Side chains at the interface of a minibinder and a Xanthomonas acyltransferase

A phenylalanine on a beta strand marked this binding site, with nonpolar side chains around it and a short loop and several arginines toward the edges. It belonged to the target, a toxin-activating lysine-acyltransferase from Xanthomonas.

The target sequence was: MELPRLDALHRELGYAAFLNARISERATYPIGSLRAWVEPAILMRQARFVFDEAGQVIGYYTWAYLAHDIAERYIKKDILVLELAEWCEGNSLWIIDFVALSGAVMKVVRAFLSDMNGCADFNFLSRSRNGTVQRSMRVQGRRVTEVLNAY

The starting minibinder, 86 residues long, was: MEEVVYKSKNNSLFIDREKNKAVIETKKKIDDNPELILAPLLFIQTGALDFDITEENGKTIIEIEAKEEYMDDVEELIEFMAKSLE

The predicted pose of the binder on its target:
Amino acid sequence: MELPRLDALHRELGYAAFLNARISERATYPIGSLRAWVEPAILMRQARFVFDEAGQVIGYYTWAYLAHDIAERYIKKDILVLELAEWCEGNSLWIIDFVALSGAVMKVVRAFLSDMNGCADFNFLSRSRNGTVQRSMRVQGRRVTEVLNAY
Amino acid sequence: MEEVVYKSKNNSLFIDREKNKAVIETKKKIDDNPELILAPLLFIQTGALDFDITEENGKTIIEIEAKEEYMDDVEELIEFMAKSLE
């Protein structure tokens, strides 16, 4: 890995660590969760960090392009540790994580909506606070449909 | 104590800060307005809230429960949704 890319990786991992440490349920995650869930997204350039007007990091979101079989496992709550290549293996856009500090949630939401301008087809999961998948949703153009799957 | 935050012809929104809950009733279908539904669902991915959506009698009912530190964000969220639903 080239030195400038390594510096960018470390800086963005630092942003993620800072943000997760300030969100009470996420602050108790094992440190290895950054390596499993954030580092691959940064390496694939599939992570977007959001800043306020003062330059303070306030949130981020990550995405993957999943193959059909991987997406099915993800929906069913199988233990999903994506290999690096699986983050961009397919044609199905999935929003994997969305993180925002309290007081800044709508700023991060607005940045996401602005970045998604013109995107016609993507998916996401809704989860309860305990991590249980409640719904899978797909957005196509101006329509949103629930994609129901067995647990 | 429940409070009515916003009420219009098509929408009723209220918040109970003692119970950290909010409820949205709307006559509109959520599948026609992706900005409306992406905001609350992305909010869930932060780990800040649980929500449930039910439909009955031509109305959509969205129930939200959140952590106390996010209740100001919830109020801002439901105001954003109310404007988009009009």

All structures and effects on binding here were computed from a predicted interface, and none was measured. The binder's first helix lay across that phenylalanine, target Phe98, and the neighbouring strands, while its second helix ran past target Ser102 to Met106. Each mutant was made from the best design so far and compared with it, and a substitution was carried forward only if it improved the prediction.

When L38F was made in the binder's first helix, predicted binding stayed put. Leu38 had rested against target Leu113, Phe122 and Val139, whereas the phenylalanine kept only Leu113. The larger, flatter side chain apparently had nothing extra to offer this nonpolar patch.

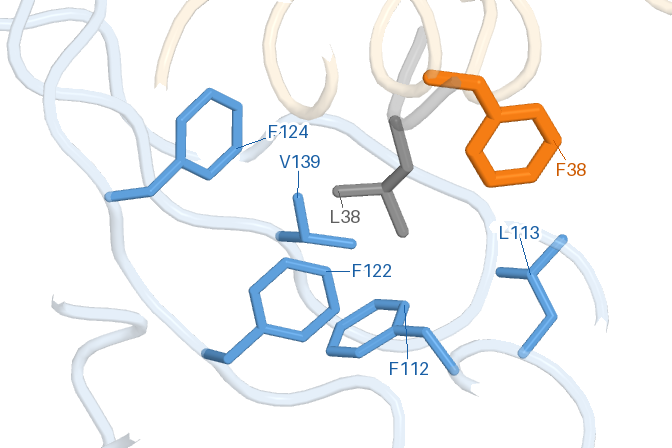
L38F is shown with the old side chain in gray, the new one in orange, and target residues including Leu113, Phe122 and Val139 in blue. The close-ups each come from a single predicted structure, whose polar contacts are dashed; the discussion ignores those that don't recur across predictions.

For L38A, the computed direction of binding was neither up nor down. Alanine made no lasting contact, and binder Ile37 left target Val144, but binder Glu35 and Phe80 both reached target Val147. Those gains may have offset the loss of the leucine.

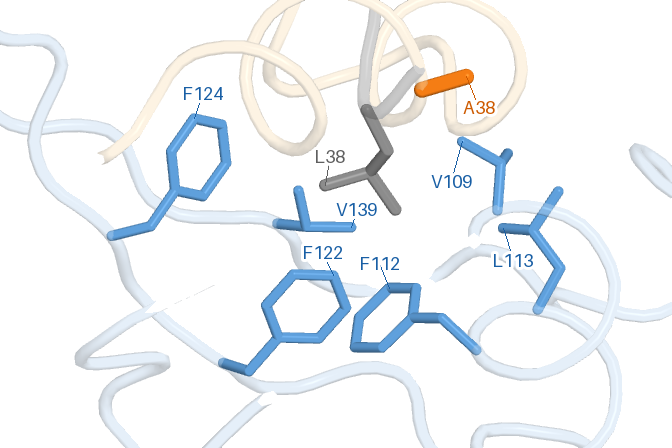
L38A is shown among target Phe112, Leu113, Phe122 and Val139.

The next mutant modelled was D32Y, and it appeared to leave binding unaffected. In this binder loop, aspartate and tyrosine alike only grazed target Arg142. With so little contact, even exchanging a charge for an aromatic ring probably had little to act on.

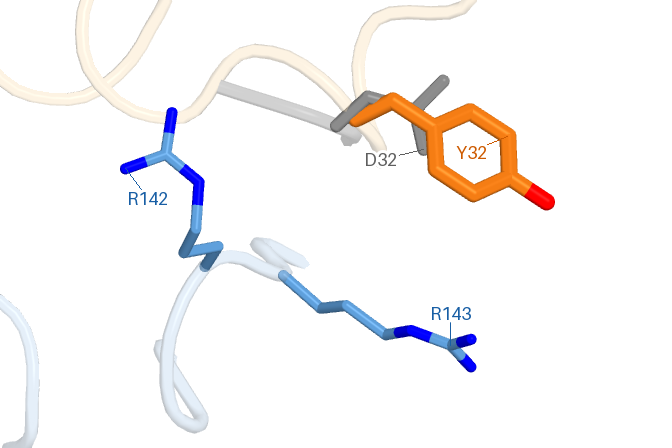
D32Y is shown beside target Arg142 and Arg143.

The F43Y mutant looked, in prediction, like neither a better nor a worse binder than the best design so far. Phe43, in the first helix, had leaned on target Val105, while tyrosine found no settled partner. A hydroxyl is costly to bury against nonpolar atoms, but the contacts did not explain why the loss went unpenalized.

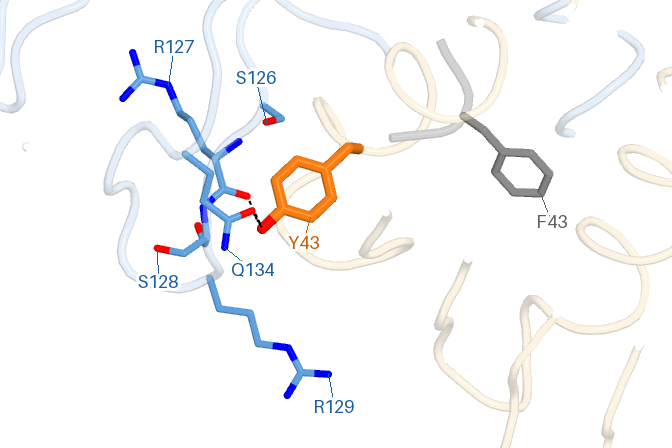
F43Y is shown near target Ser126, Arg127, Arg129 and Gln134, with the earlier binder superimposed on the new pose.

When D73W was made in the second helix, predicted binding fell sharply. Binder Asp73 had nestled against target Ser102, Gly103 and Val105, hydrogen bonding to the backbone of Gly103 and Val105. The mutant could not be placed reliably on the target. Presumably the bulky indole could neither fit there nor replace the carboxylate as a hydrogen bond acceptor.

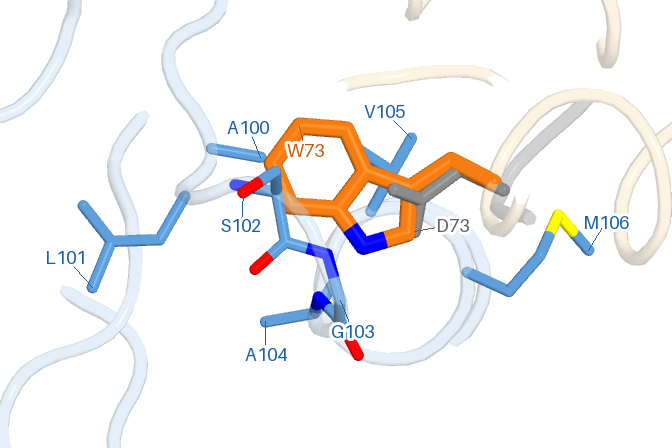
D73W is shown superimposed on the earlier design's pose, beside target Ala100 through Met106.

For D73P, the direction of predicted binding was steeply downward. Proline touched only target Ser102, the backbone hydrogen bonds vanished, and binder Tyr70 came away from target Val105. Binder Glu69 gained a hydrogen bond to target Ser24 but approached the like charge of target Glu25. Proline has no side-chain acceptor, and it may also have strained the helix.

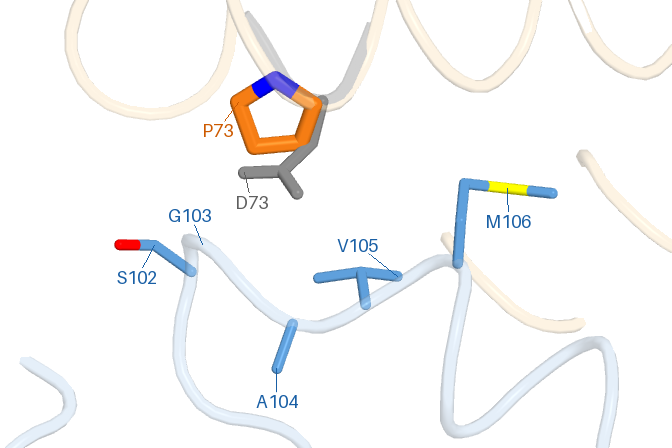
D73P is shown with target Ser102 through Met106.

Modelled next was I44Q, and it appeared to enhance binding greatly. Ile44, in the first helix, had lain against target Ser126 and Arg127, whereas glutamine hydrogen bonded to target Ser126 and Gln134. Binder Gln45 also moved its hydrogen bond from the target backbone at Leu125 to that at Ile96. The likely lesson was that a nonpolar side chain had been facing a polar patch better served by an amide. This mutant became the best design so far.

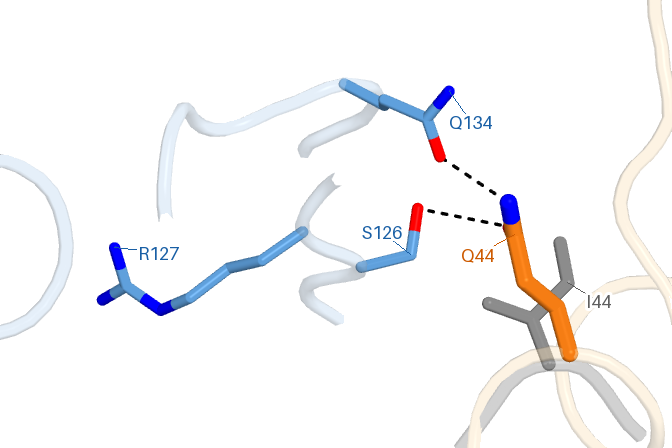
I44Q is shown with target Ser126, Arg127 and Gln134.

The P34R mutant looked like a worse predicted binder than the design carrying Gln44 alone. Pro34, at the start of the first helix, had sat against target Arg142 and Val144. Arginine traded Val144 for Val139 and hydrogen bonded to the target backbone at Met116, Gly141 and Arg142, while binder Leu42 lost target Phe124 and binder Gln45 lost target Ile96. The new bonds may not have repaid the cost of ordering a long side chain.

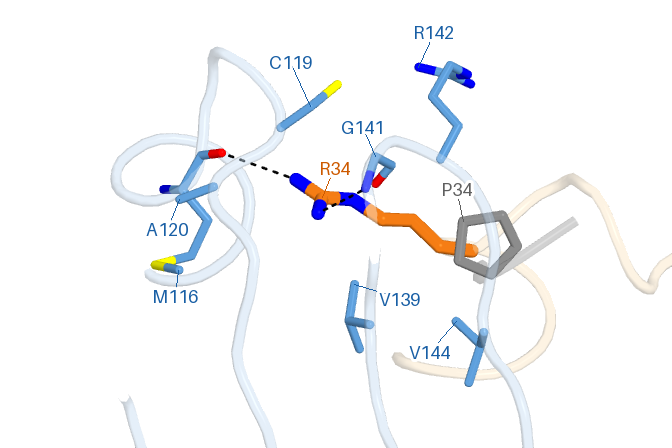
P34R is shown among target Met116, Val139, Gly141, Arg142 and Val144.

When P34E was made instead, predicted binding went down. Glutamate formed a salt bridge with target Arg142 but gave up Val144, and among other shifts binder Phe43 lost target Met106 and Val109. A salt bridge near solvent often earns little, perhaps less here than the packing and rigidity of proline.

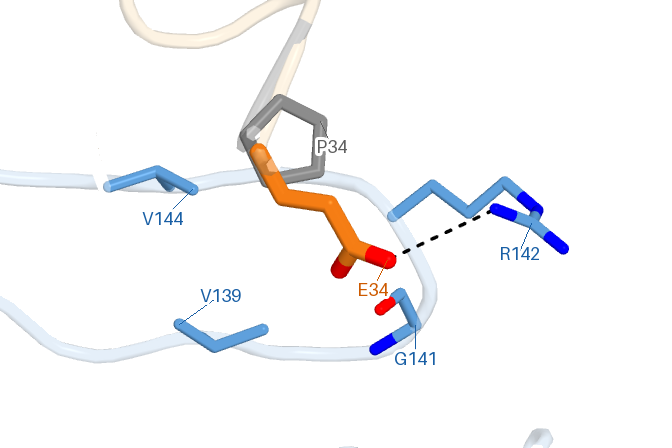
P34E is shown with target Val139, Gly141, Arg142 and Val144.

For E69S, predicted binding moved in neither direction. Glu69, in the second helix, had only brushed target Ser24 and Ser102. Serine hydrogen bonded to Ser102 through its own backbone, which suggested that the side chain mattered little.

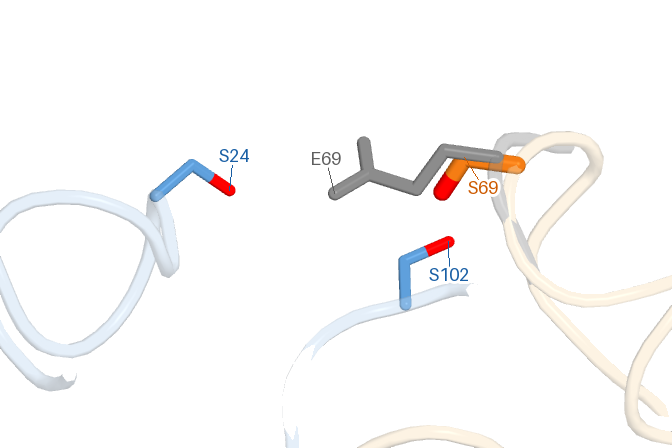
E69S is shown near target Ser24 and Ser102.

The case modelled next was D73L, and it appeared to impair binding severely. In the best design so far, Asp73 hydrogen bonded to the backbone of target Gly103, Ala104 and Val105, where a loop entered a helix. With leucine, no dependable arrangement of the complex emerged. Leucine is branched like aspartate but nonpolar, which pointed to the missing carboxylate more than to bulk alone.

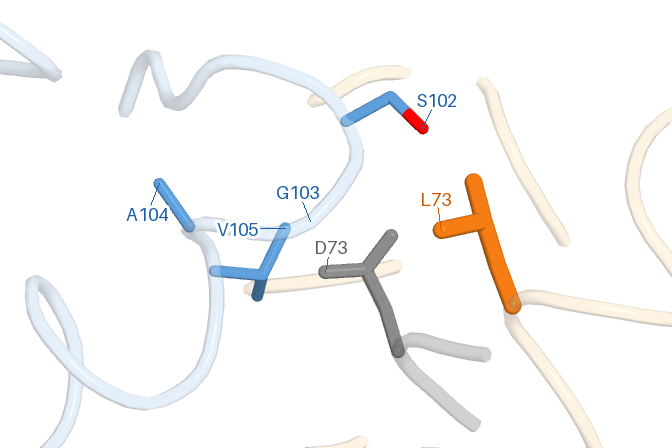
D73L is shown with target Ser102, Gly103, Ala104 and Val105.

The F43M mutant looked level with the best design so far in predicted binding. Binder Phe43 had covered target Val105, Met106 and Val109, and methionine kept all but Val109. Elsewhere, binder Ala48 reached target Val105, while binder Leu42 and Gln45 lost target Phe124 and Ile96, respectively. An aromatic ring seemed unnecessary here.

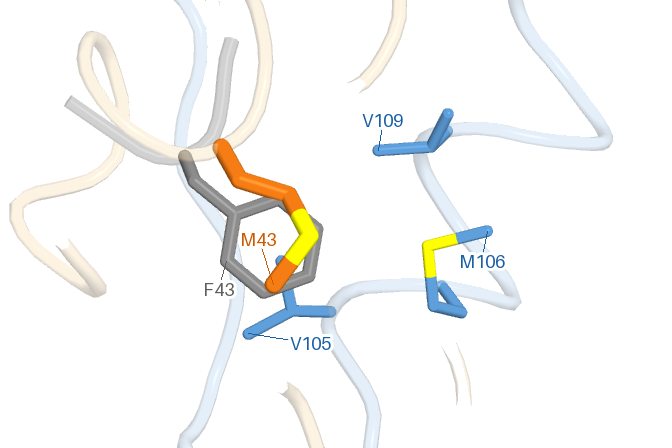
F43M is shown beside target Val105, Met106 and Val109.

When D73T was made, predicted binding dropped a long way. Threonine touched target Val105 and hydrogen bonded to the backbone of Ser102, but lost the bonds to Gly103, Ala104 and Val105. Binder Leu38, Leu42 and Phe43 also lost some packing, and new salt bridges to target Arg110 and Arg129 did not compensate. Being small and polar was evidently insufficient, probably because the free backbone NH groups at the start of a helix favor a negatively charged acceptor.

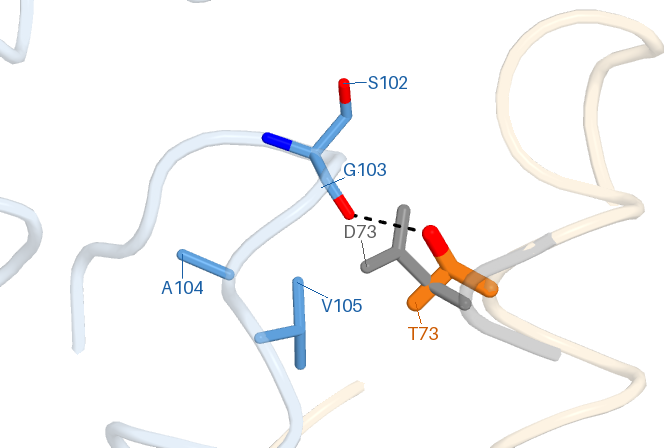
D73T is shown next to target Ser102 through Val105.

For T46V, the direction of predicted binding was upward. Thr46, in the first helix, had touched target Phe98 and Val99 and hydrogen bonded to the backbone of Ala100. Valine, with a methyl in place of the hydroxyl, settled against target Phe98 and Val105, so nonpolar packing seemed worth more than that bond. Binder Asn33 also gained a hydrogen bond to target Arg142, while binder Gln45 lost its apparently dispensable bond to target Ile96. This mutant, carrying I44Q+T46V, became the best design so far.

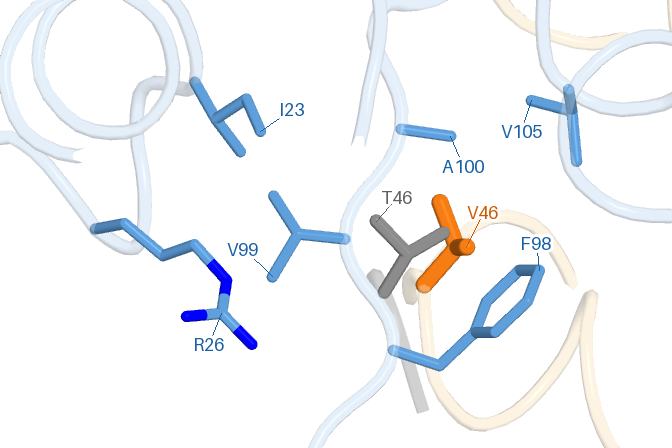
T46V is shown among target Phe98, Val99, Ala100 and Val105.

K67E was then modelled, and it appeared to impair binding. Lys67, in a binder loop, had formed a salt bridge with target Glu25, whereas glutamate held no steady contact, plausibly because like charges repelled. Hydrogen bonds from binder Asp31, Asn33 and Gln44 to target Val144, Arg142 and Ser126, respectively, also disappeared, so the cost may not have been purely local.

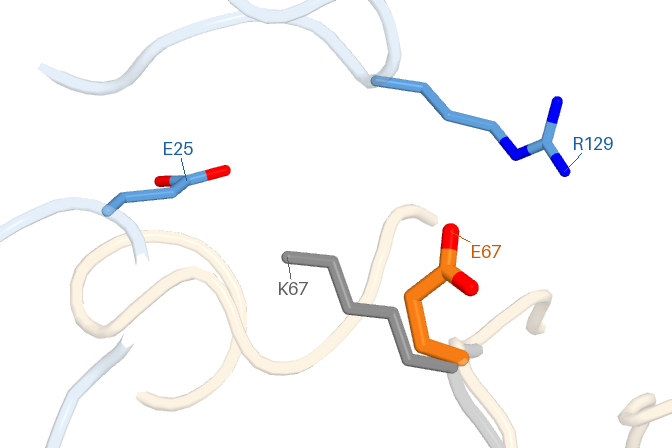
K67E is shown with target Glu25 and Arg129.

The E69K mutant looked like neither a stronger nor a weaker predicted binder than the best design so far. Binder Glu69 had scarcely reached target Ser102. Lysine hydrogen bonded to target Ser24, while binder Asn33 lost its bond to target Arg142. Tolerance of a reversed charge fitted a position on the rim of the interface.

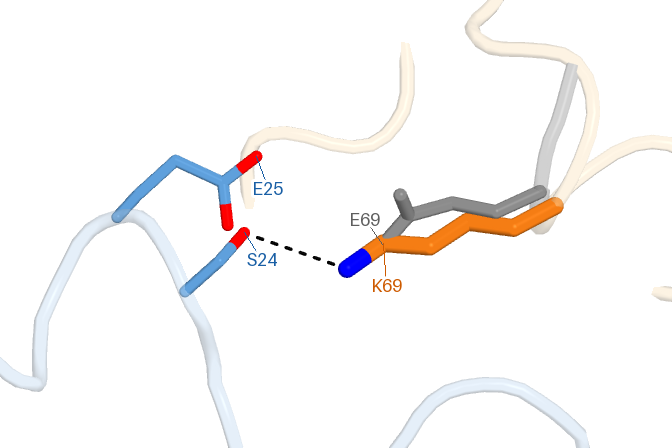
E69K is shown beside target Ser24 and Glu25.

When P34R was made again, now in the I44Q+T46V binder, predicted binding stayed about the same. Arginine again exchanged proline's contact with target Val144 for Val139, and bonded to the target backbone at Met116, Cys119, Gly141 and Arg142, while binder Glu35 lost its salt bridge to Arg142. This time binder Leu42 kept target Phe124, which may have softened the outcome. The effect of a substitution thus seemed to depend on the design that received it.

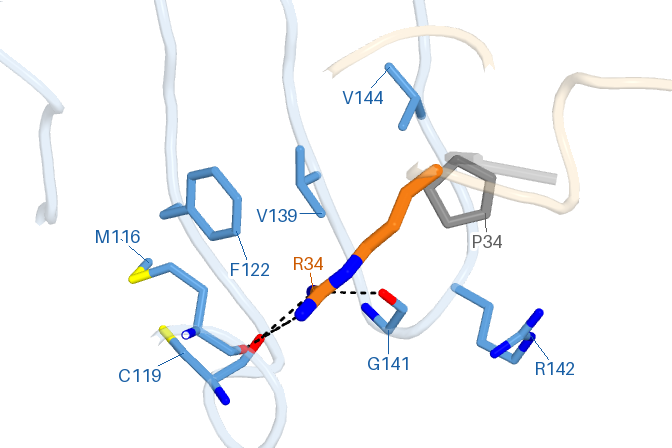
P34R is shown with target Met116, Cys119, Val139, Gly141, Arg142 and Val144.

The best design overall was I44Q+T46V, which had a confidently modelled interface and was predicted to bind far better than the start.

Its sequence was: MEEVVYKSKNNSLFIDREKNKAVIETKKKIDDNPELILAPLLFQQVGALDFDITEENGKTIIEIEAKEEYMDDVEELIEFMAKSLE

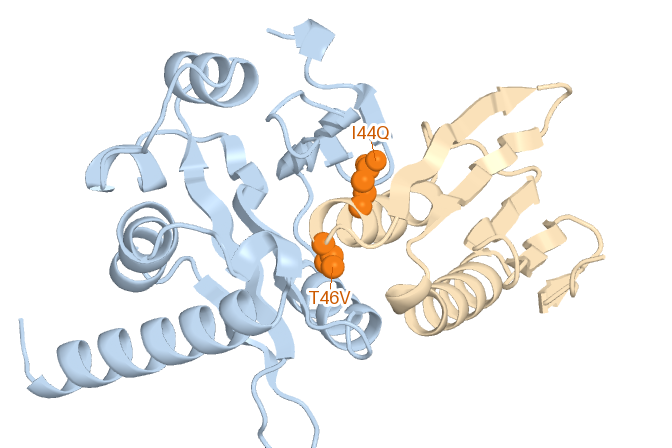
The whole final complex is shown with the target in pale blue, the binder in pale orange, and the substituted Gln44 and Val46 side chains as orange spheres.

Above all, the predictions favored an aspartate at binder position 73, facing the target backbone from Gly103 to Val105. They also preferred a hydrogen-bonding glutamine at 44 beside target Ser126, a small nonpolar valine at 46 against target Phe98 and Val105, and a positive lysine at 67 opposite target Glu25. Binder Ile37, Leu41, Leu42, Leu77 and Phe80 supplied nonpolar packing around these, although none of them was substituted. Binder positions 32, 38, 43 and 69 tolerated what was tried without gaining from it, and nothing tried at 34 surpassed proline. What the predictions argued against was replacing Asp73, placing a negative charge near target Glu25, and mismatching polarity at positions 44 and 46.